The surface that this binder covered on its target, a UspA domain-containing protein from Alphaproteobacteria, centered on the exposed edge of a β-strand. A helix and neighboring loops lay to one side, and the target's acidic C-terminal region to the other.

Target sequence: MNKELNFLVVLDDSEEMFKALKYAALRSVRTNGRVAILYTFDTLDFSHWKAVEDIAEAESRDEAESKIEKYENFVLKFTDRKPKKFIMKGDRIECIIDFLNSNKFISNFVLAASSSNTGPGQLITSFTGKHRSKIKVPITIIPSDLSEEEIDNLS

Starting minibinder, 63 residues: DEEERTIKISAGGLEVELRIGPNYTLYIKDGDFRAEVISSSLKELLRLAKAIIKNILEDERKQ

Co-folded model of the target and the binder:
Amino acid sequence: MNKELNFLVVLDDSEEMFKALKYAALRSVRTNGRVAILYTFDTLDFSHWKAVEDIAEAESRDEAESKIEKYENFVLKFTDRKPKKFIMKGDRIECIIDFLNSNKFISNFVLAASSSNTGPGQLITSFTGKHRSKIKVPITIIPSDLSEEEIDNLS
Amino acid sequence: DEEERTIKISAGGLEVELRIGPNYTLYIKDGDFRAEVISSSLKELLRLAKAIIKNILEDERKQ
Repeated sequence: MNKELNFLVVLDDSEEMFKALKYAALRSVRTNGRVAILYTFDTLDFSHWKAVEDIAEAESRDEAESKIEKYENFVLKFTDRKPKKFIMKGDRIECIIDFLNSNKFISNFVLAASSSNTGPGQLITSFTGKHRSKIKVPITIIPSDLSEEEIDNLS
Repeated sequence: DEEERTIKISAGGLEVELRIGPNYTLYIKDGDFRAEVISSSLKELLRLAKAIIKNILEDERKQ
């Protein structure tokens, strides 16, 4: 009996992130599930200047809404199922932990490796190290050098 | 799936399994923790897996 699998991708503006997003979309089709897209933003340390903080937050939310629409349109190239879309304010790592613990419908956490020579990237390092015990979903890691065709062939 | 080979590897108490088929998949299990690395390139997969395994083992030693 096949279970619907839902795949989380955390958004940034990297080219690697689009590879994770495409992989997640294709896998969701095969498992009759959906992509979940999480965008996080953090406010700068303006807490003692409330008016400045309010302006910065409003601008960040506008940017997040614009980016989420762009990424939704990208996902819809590969599936006819609308992704579930989420915006959270706060520390990115803490947001992800809170999100996964609060949203049990997520089956898998998909991450793309950084193209940097110094390591696989912040999220991979964090969730295979210090924060490894804080999430309960499997992690799927996609290398940064995959072509579009290679991602099509990954099942 | 066709012509697939599986190599089981122990690394410092971690259960590591490399599946070799049309693509390469490396699975890492440590208690309830589960991760997989998927690539069409064995070299890139092993580079990433080595970094991940090192990170896990170093964090465990701090306990």

The binder's fourth strand paired with the backbone of target Ile139 and Ile141, while its helix lay across target Pro143, Ile124 and Thr128. All structures and changes in binding came from computer modelling of the interface, and none was measured. Each mutant carried swaps in the parent sequence, meaning the best binder so far.

## Mutant 1: N23I, A35V, D59T

Binder Asn23 hydrogen-bonded to the backbone of target Asn153, Ala35 grazed target Ile139, and Asp59 formed a salt bridge with target Arg132. Given these swaps, predicted binding dropped.

Ile23 rested on target Glu150 and Leu154, and Val35 on target Ile139 and Ile141, but the hydrogen bond and salt bridge were gone. The added packing apparently did not repay those losses.

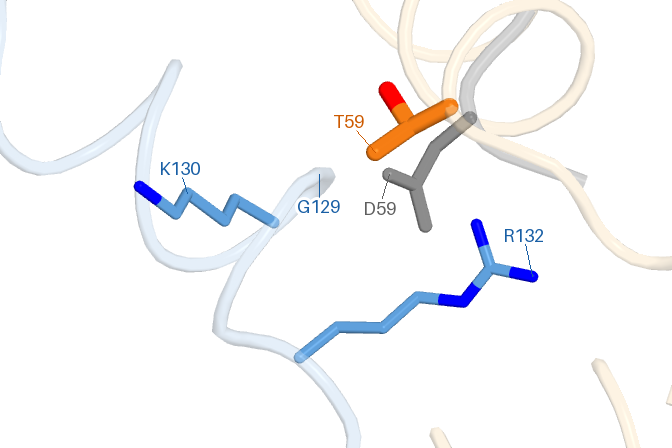
D59T near target Gly129, Lys130 and Arg132, with the old side chain gray, the new one orange and target residues blue. The close-ups each come from a single predicted structure, whose polar contacts are dashed; a bond that most other predictions lack is treated as absent in the text.

## Mutant 2: F33L, E44R, L48W

Binder Phe33 lay against target Thr128 and Arg132, Glu44 against target Pro143 and Asp145, and Leu48 against target Ala113 and Pro143. Once the binder took on these swaps, its engagement was expected to be severely impaired.

No reliable binding arrangement emerged. Tryptophan may have been too bulky for the leucine's space, although the other swaps could have contributed.

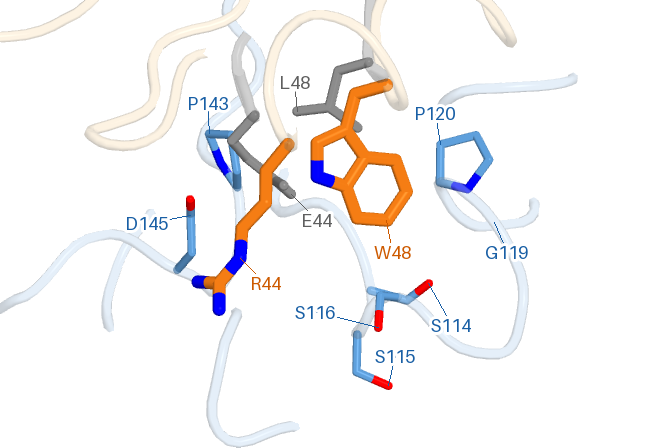
L48W and E44R near target Ser114, Pro120, Pro143 and Asp145.

## Mutant 3: I38Q, D59E

Binder Ile38 touched target Thr140 and Leu154, while Asp59 paired with target Arg132. Predicted affinity for this mutant went down.

Gln38 kept the strand pairing but traded its packing for a hydrogen bond to target Tyr23. Glu59 lay against target Gly129 and Lys130 without the salt bridge, so conserving a charge did not conserve its interaction. Either loss could explain the decline.

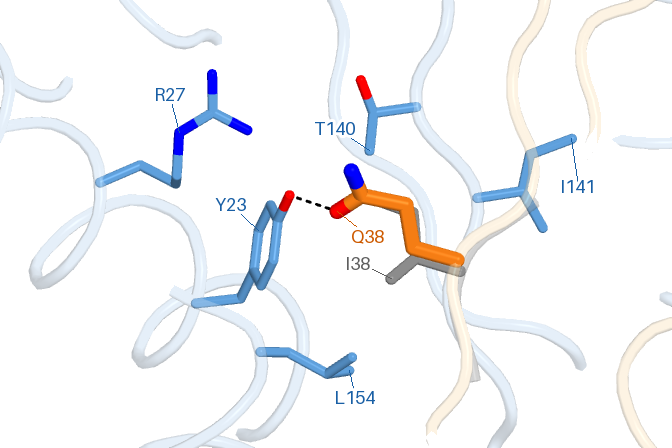
I38Q among target Tyr23, Thr140, Ile141 and Leu154.

## Mutant 4: A35Y, E44D, I52E

Binder Ala35 sat near target Ile139, Glu44 beside target Asp145, and Ile52 among target Ile124, Thr128 and Ile141. With these swaps, computed binding fell sharply.

The binder could not be placed with confidence. Burying glutamate among mostly nonpolar groups was probably costly, and tyrosine may have crowded the same region.

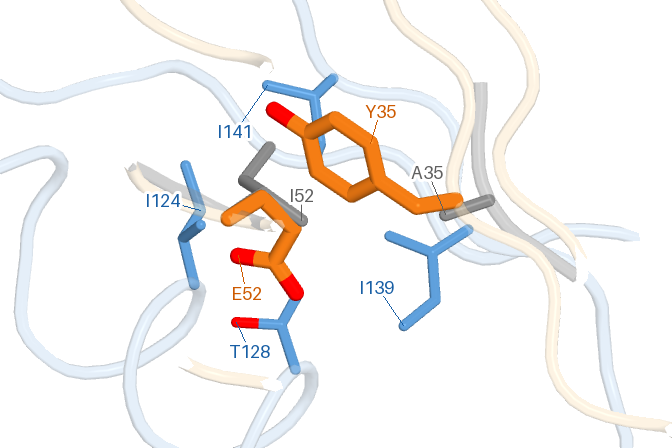
I52E and A35Y laid onto the parent's pose, with target Ile124, Thr128, Ile139 and Ile141.

## Mutant 5: E36F, N55Y

Binder Glu36 hydrogen-bonded to target Thr140, and Asn55 to target Thr128 and the Thr125 backbone. With both aromatic swaps, engagement was predicted to be impaired.

Phe36 met target Pro138, and Tyr55 met target Pro120 and Thr125. The strands stayed paired, but the rings evidently failed to make up for the lost side-chain hydrogen bonds.

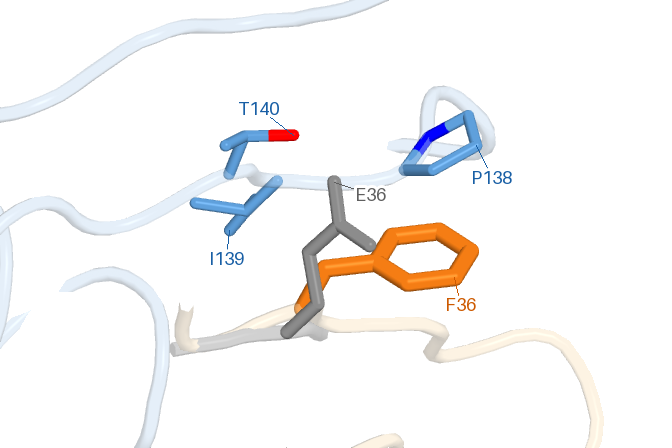
E36F beside target Pro138, Ile139 and Thr140.

## Mutant 6: E44K, A49S

Binder Glu44 held its negative charge close to target Asp145, whereas Ala49 had no lasting contact with the target. Predicted affinity went up, and this mutant became the parent sequence.

Lys44 hydrogen-bonded to the backbone of target Asp145 and formed a salt bridge with target Glu150. Turning repulsion into attraction was the likely benefit, though an indirect effect of Ser49, still out of contact, could not be excluded.

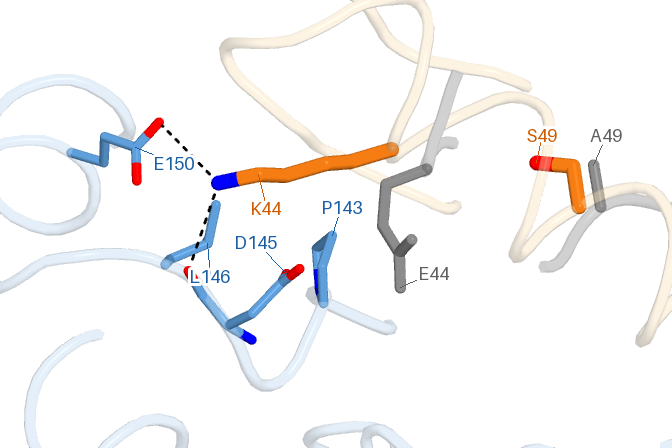
E44K and A49S, with target Pro143, Asp145 and Glu150.

## Mutant 7: F33Y, R34A

Binder Phe33 leaned on target Thr128 and Arg132, and Arg34 on target Pro138. Given this pair of swaps, modelled binding dropped.

Tyr33 gained a hydrogen bond to the backbone of target Phe127 but left Thr128. Ala34 kept its backbone pairing but lost target Pro138. Reduced packing plausibly outweighed the new bond.

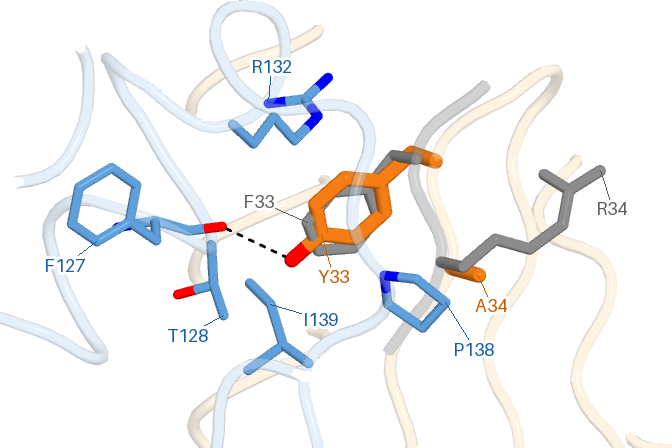
F33Y and R34A near target Phe127, Thr128, Arg132 and Pro138.

## Mutant 8: I38T, S39A, L48E

Binder Ile38 covered target Thr140 and Leu154, Ser39 touched target Pro143, and Leu48 nestled against target Ala113, Ile141 and Pro143. These swaps were expected to impair engagement greatly.

The model gave no dependable complex. A charge in the nonpolar site at position 48 was a likely cause, perhaps compounded by the smaller, more polar Thr38.

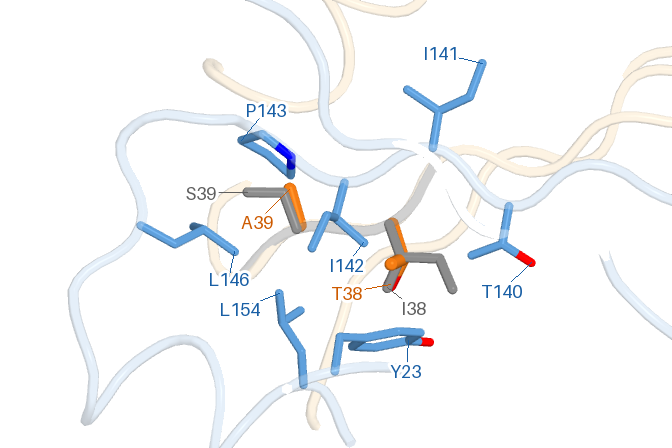
I38T and S39A near target Tyr23, Thr140, Pro143 and Leu154.

## Mutant 9: D30E, E36L, I56P

Binder Asp30 formed a salt bridge with target Arg132, Glu36 bonded to target Thr140, and Ile56 touched target Thr128 and Arg132. Predicted affinity went down steeply.

The new contacts were too uncertain to read. Proline lacks a backbone amide hydrogen and may have broken the binder's helix, but its effect was not isolated.

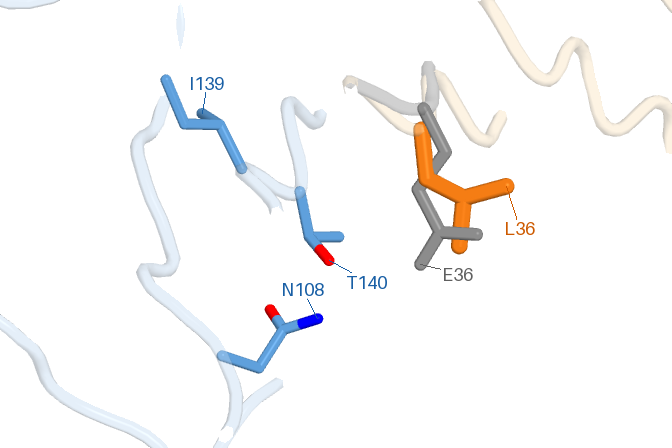
E36L with target Asn108, Ile139 and Thr140.

## Mutant 10: F33W, S40T, N55I

Binder Phe33 rested on target Thr128 and Arg132, Ser40 hydrogen-bonded to target Glu150, and Asn55 to target Thr125 and Thr128. With these swaps, computed binding rose, and all three entered the parent sequence.

Trp33 kept the old packing, reached target Ile139 and hydrogen-bonded to the backbone of target Phe127. Thr40 retained its hydrogen bond while touching target Leu154, and Ile55 settled against target Pro120, Thr125 and Thr128. Broader packing probably helped, though no single swap could be credited.

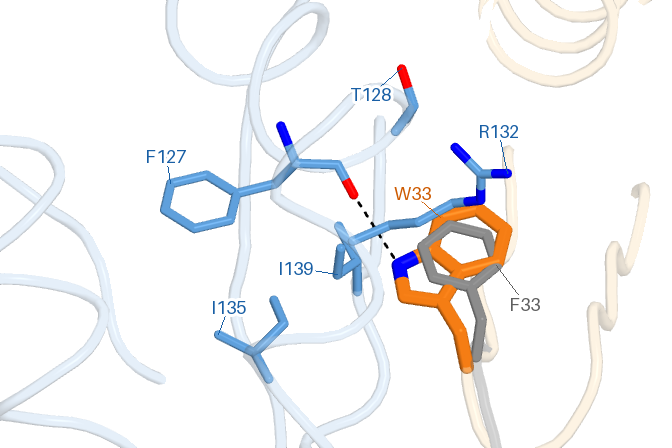
F33W among target Phe127, Thr128, Arg132 and Ile139.

## Mutant 11: E36G, K44Q, D59W

Binder Glu36 bonded to target Thr140, while Lys44 and Asp59 formed salt bridges with target Glu150 and Arg132, respectively. Engagement after these swaps was predicted to be badly impaired.

No convincing placement was found. Neither glutamine nor tryptophan can form a salt bridge, and flexible glycine may have loosened the pairing strand.

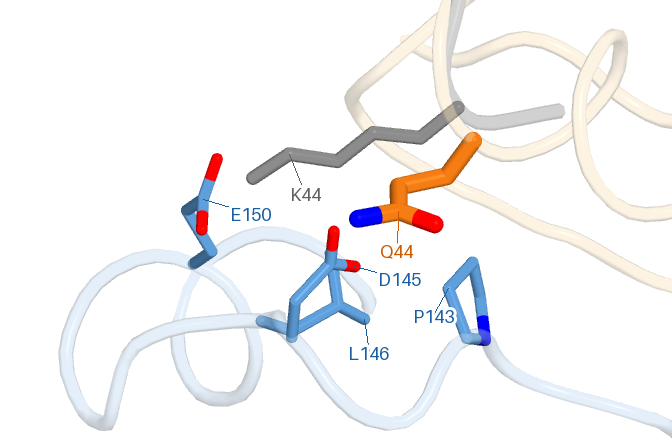
K44Q laid onto the parent's pose, with target Pro143, Asp145 and Glu150.

## Mutant 12: S39I, L48F, I55H

Binder Ser39 and Leu48 both touched target Pro143, and Ile55 lay on target Pro120, Thr125 and Thr128. Predicted affinity went down by a wide margin.

The binder's position was left unresolved. Larger side chains may have crowded target Pro143, in keeping with the earlier mutant carrying L48W.

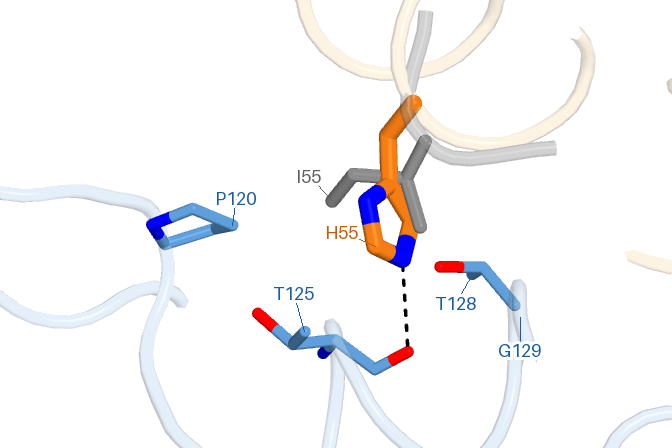
I55H near target Pro120, Thr125 and Thr128.

## Mutant 13: E3P, K43E, E60I

Binder Glu3 and Lys43 made no consistent target contact, while Glu60 formed a salt bridge with target Arg132. Given these swaps, modelled binding rose, and the mutant became the parent sequence.

Ile60 only brushed the arginine, and Pro3 and Glu43 remained off the interface. Binder Ile38 newly reached target Tyr23 and Ile142, perhaps through a small shift, but contacts at the swapped positions did not explain the gain.

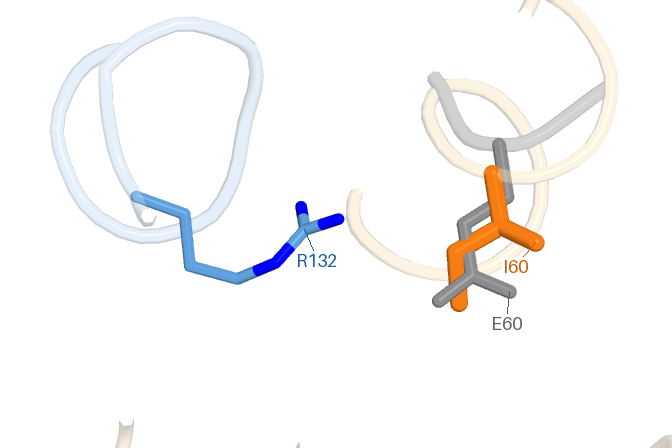
E60I beside target Arg132.

## Mutant 14: K8R, N23K, D30V

Binder Lys8 had no stable target partner, Asn23 bonded to the backbone of target Asn153, and Asp30 paired with target Arg132. With these swaps, engagement was expected to weaken.

Arg8 stayed out of contact, Lys23 bonded to the backbone of target Leu154 instead, and Val30 scarcely reached target Arg132. The lost salt bridge was the likeliest cause.

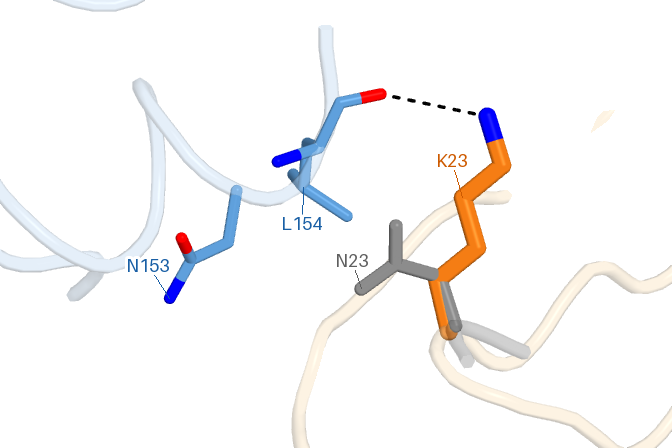
N23K with target Asn153 and Leu154.

## Mutant 15: E2I, N23K

Binder Glu2 lay off the interface, and Asn23 met target Asn153 and Leu154. Predicted affinity stayed about the same, and the parent sequence was kept.

Ile2 found no partner, and Lys23 again bonded to target Leu154. This apparent tolerance of N23K strengthened the case against D30V in the previous mutant.

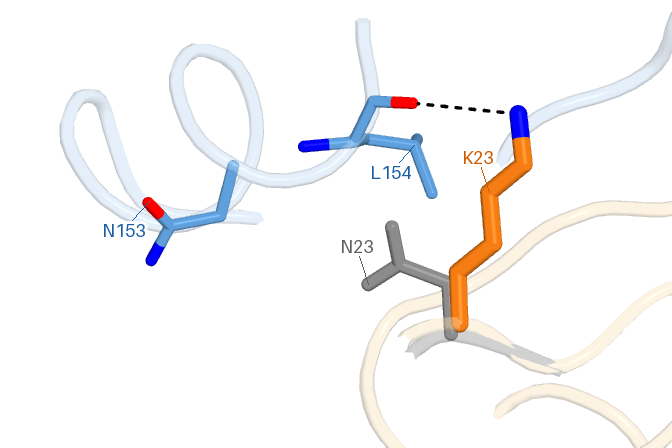
N23K beside target Asn153 and Leu154.

## Mutant 16: R34Q, I38V, I55N

Binder Arg34 paired with the backbone of target Ile139, Ile38 touched target Tyr23, Thr140, Ile142 and Leu154, and Ile55 covered target Pro120, Thr125 and Thr128. Computed binding stayed roughly level, so the swaps were not carried forward.

Gln34 picked up target Pro138, Val38 lost only target Ile142, and Asn55 recovered its original hydrogen bonds. Unless opposing effects cancelled, position 55 accepted either asparagine or isoleucine.

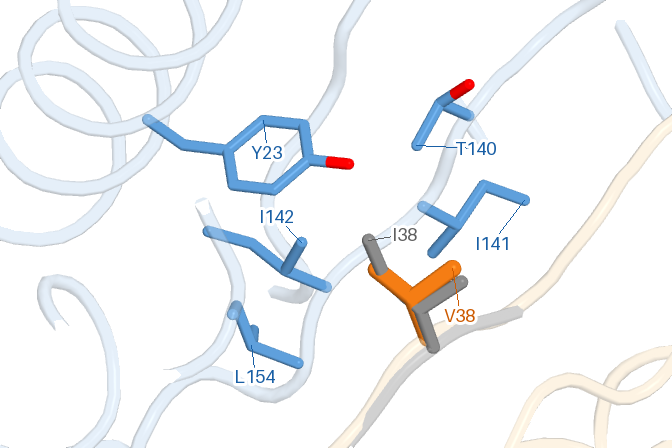
I38V among target Tyr23, Thr140, Ile142 and Leu154.

## What the target wanted

The best design was mutant 13, which had accumulated E3P, F33W, S40T, K43E, E44K, A49S, N55I and E60I. It was predicted to bind far better than the starting binder, through a confidently modelled interface.

Final sequence: DEPERTIKISAGGLEVELRIGPNYTLYIKDGDWRAEVISTSLEKLLRLSKAIIKIILEDIRKQ

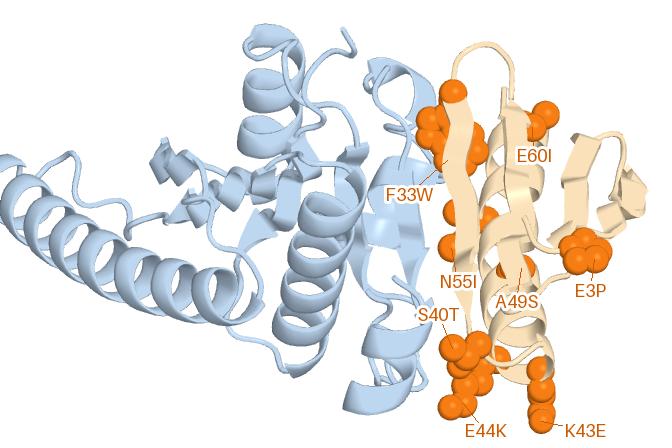
The final complex, with the target pale blue, the binder pale orange and side chains that differ from the start as orange spheres.

The predictions favored a binder strand paired with target Ile139 and Ile141 through positions 34, 36 and 38, supported by aliphatic side chains at 38, 48, 52 and 56. At binder position 33 they favored tryptophan, which combined packing with a hydrogen bond. Around this core they favored complementary polar groups: binder Lys44 and Thr40 toward target Glu150, Asp30 and Asp59 toward target Arg132, and Glu36 toward target Thr140. Binder Glu60 appeared dispensable.

Because swaps came in groups, the warnings were inferences. The predictions disfavored an acid at binder position 44, a polar residue at 38, and loss of the salt bridges at 30 or 59. The poorest predicted binders included those with a charge at 48 or 52, an aromatic ring at 48, glycine in the pairing strand or proline in the helix.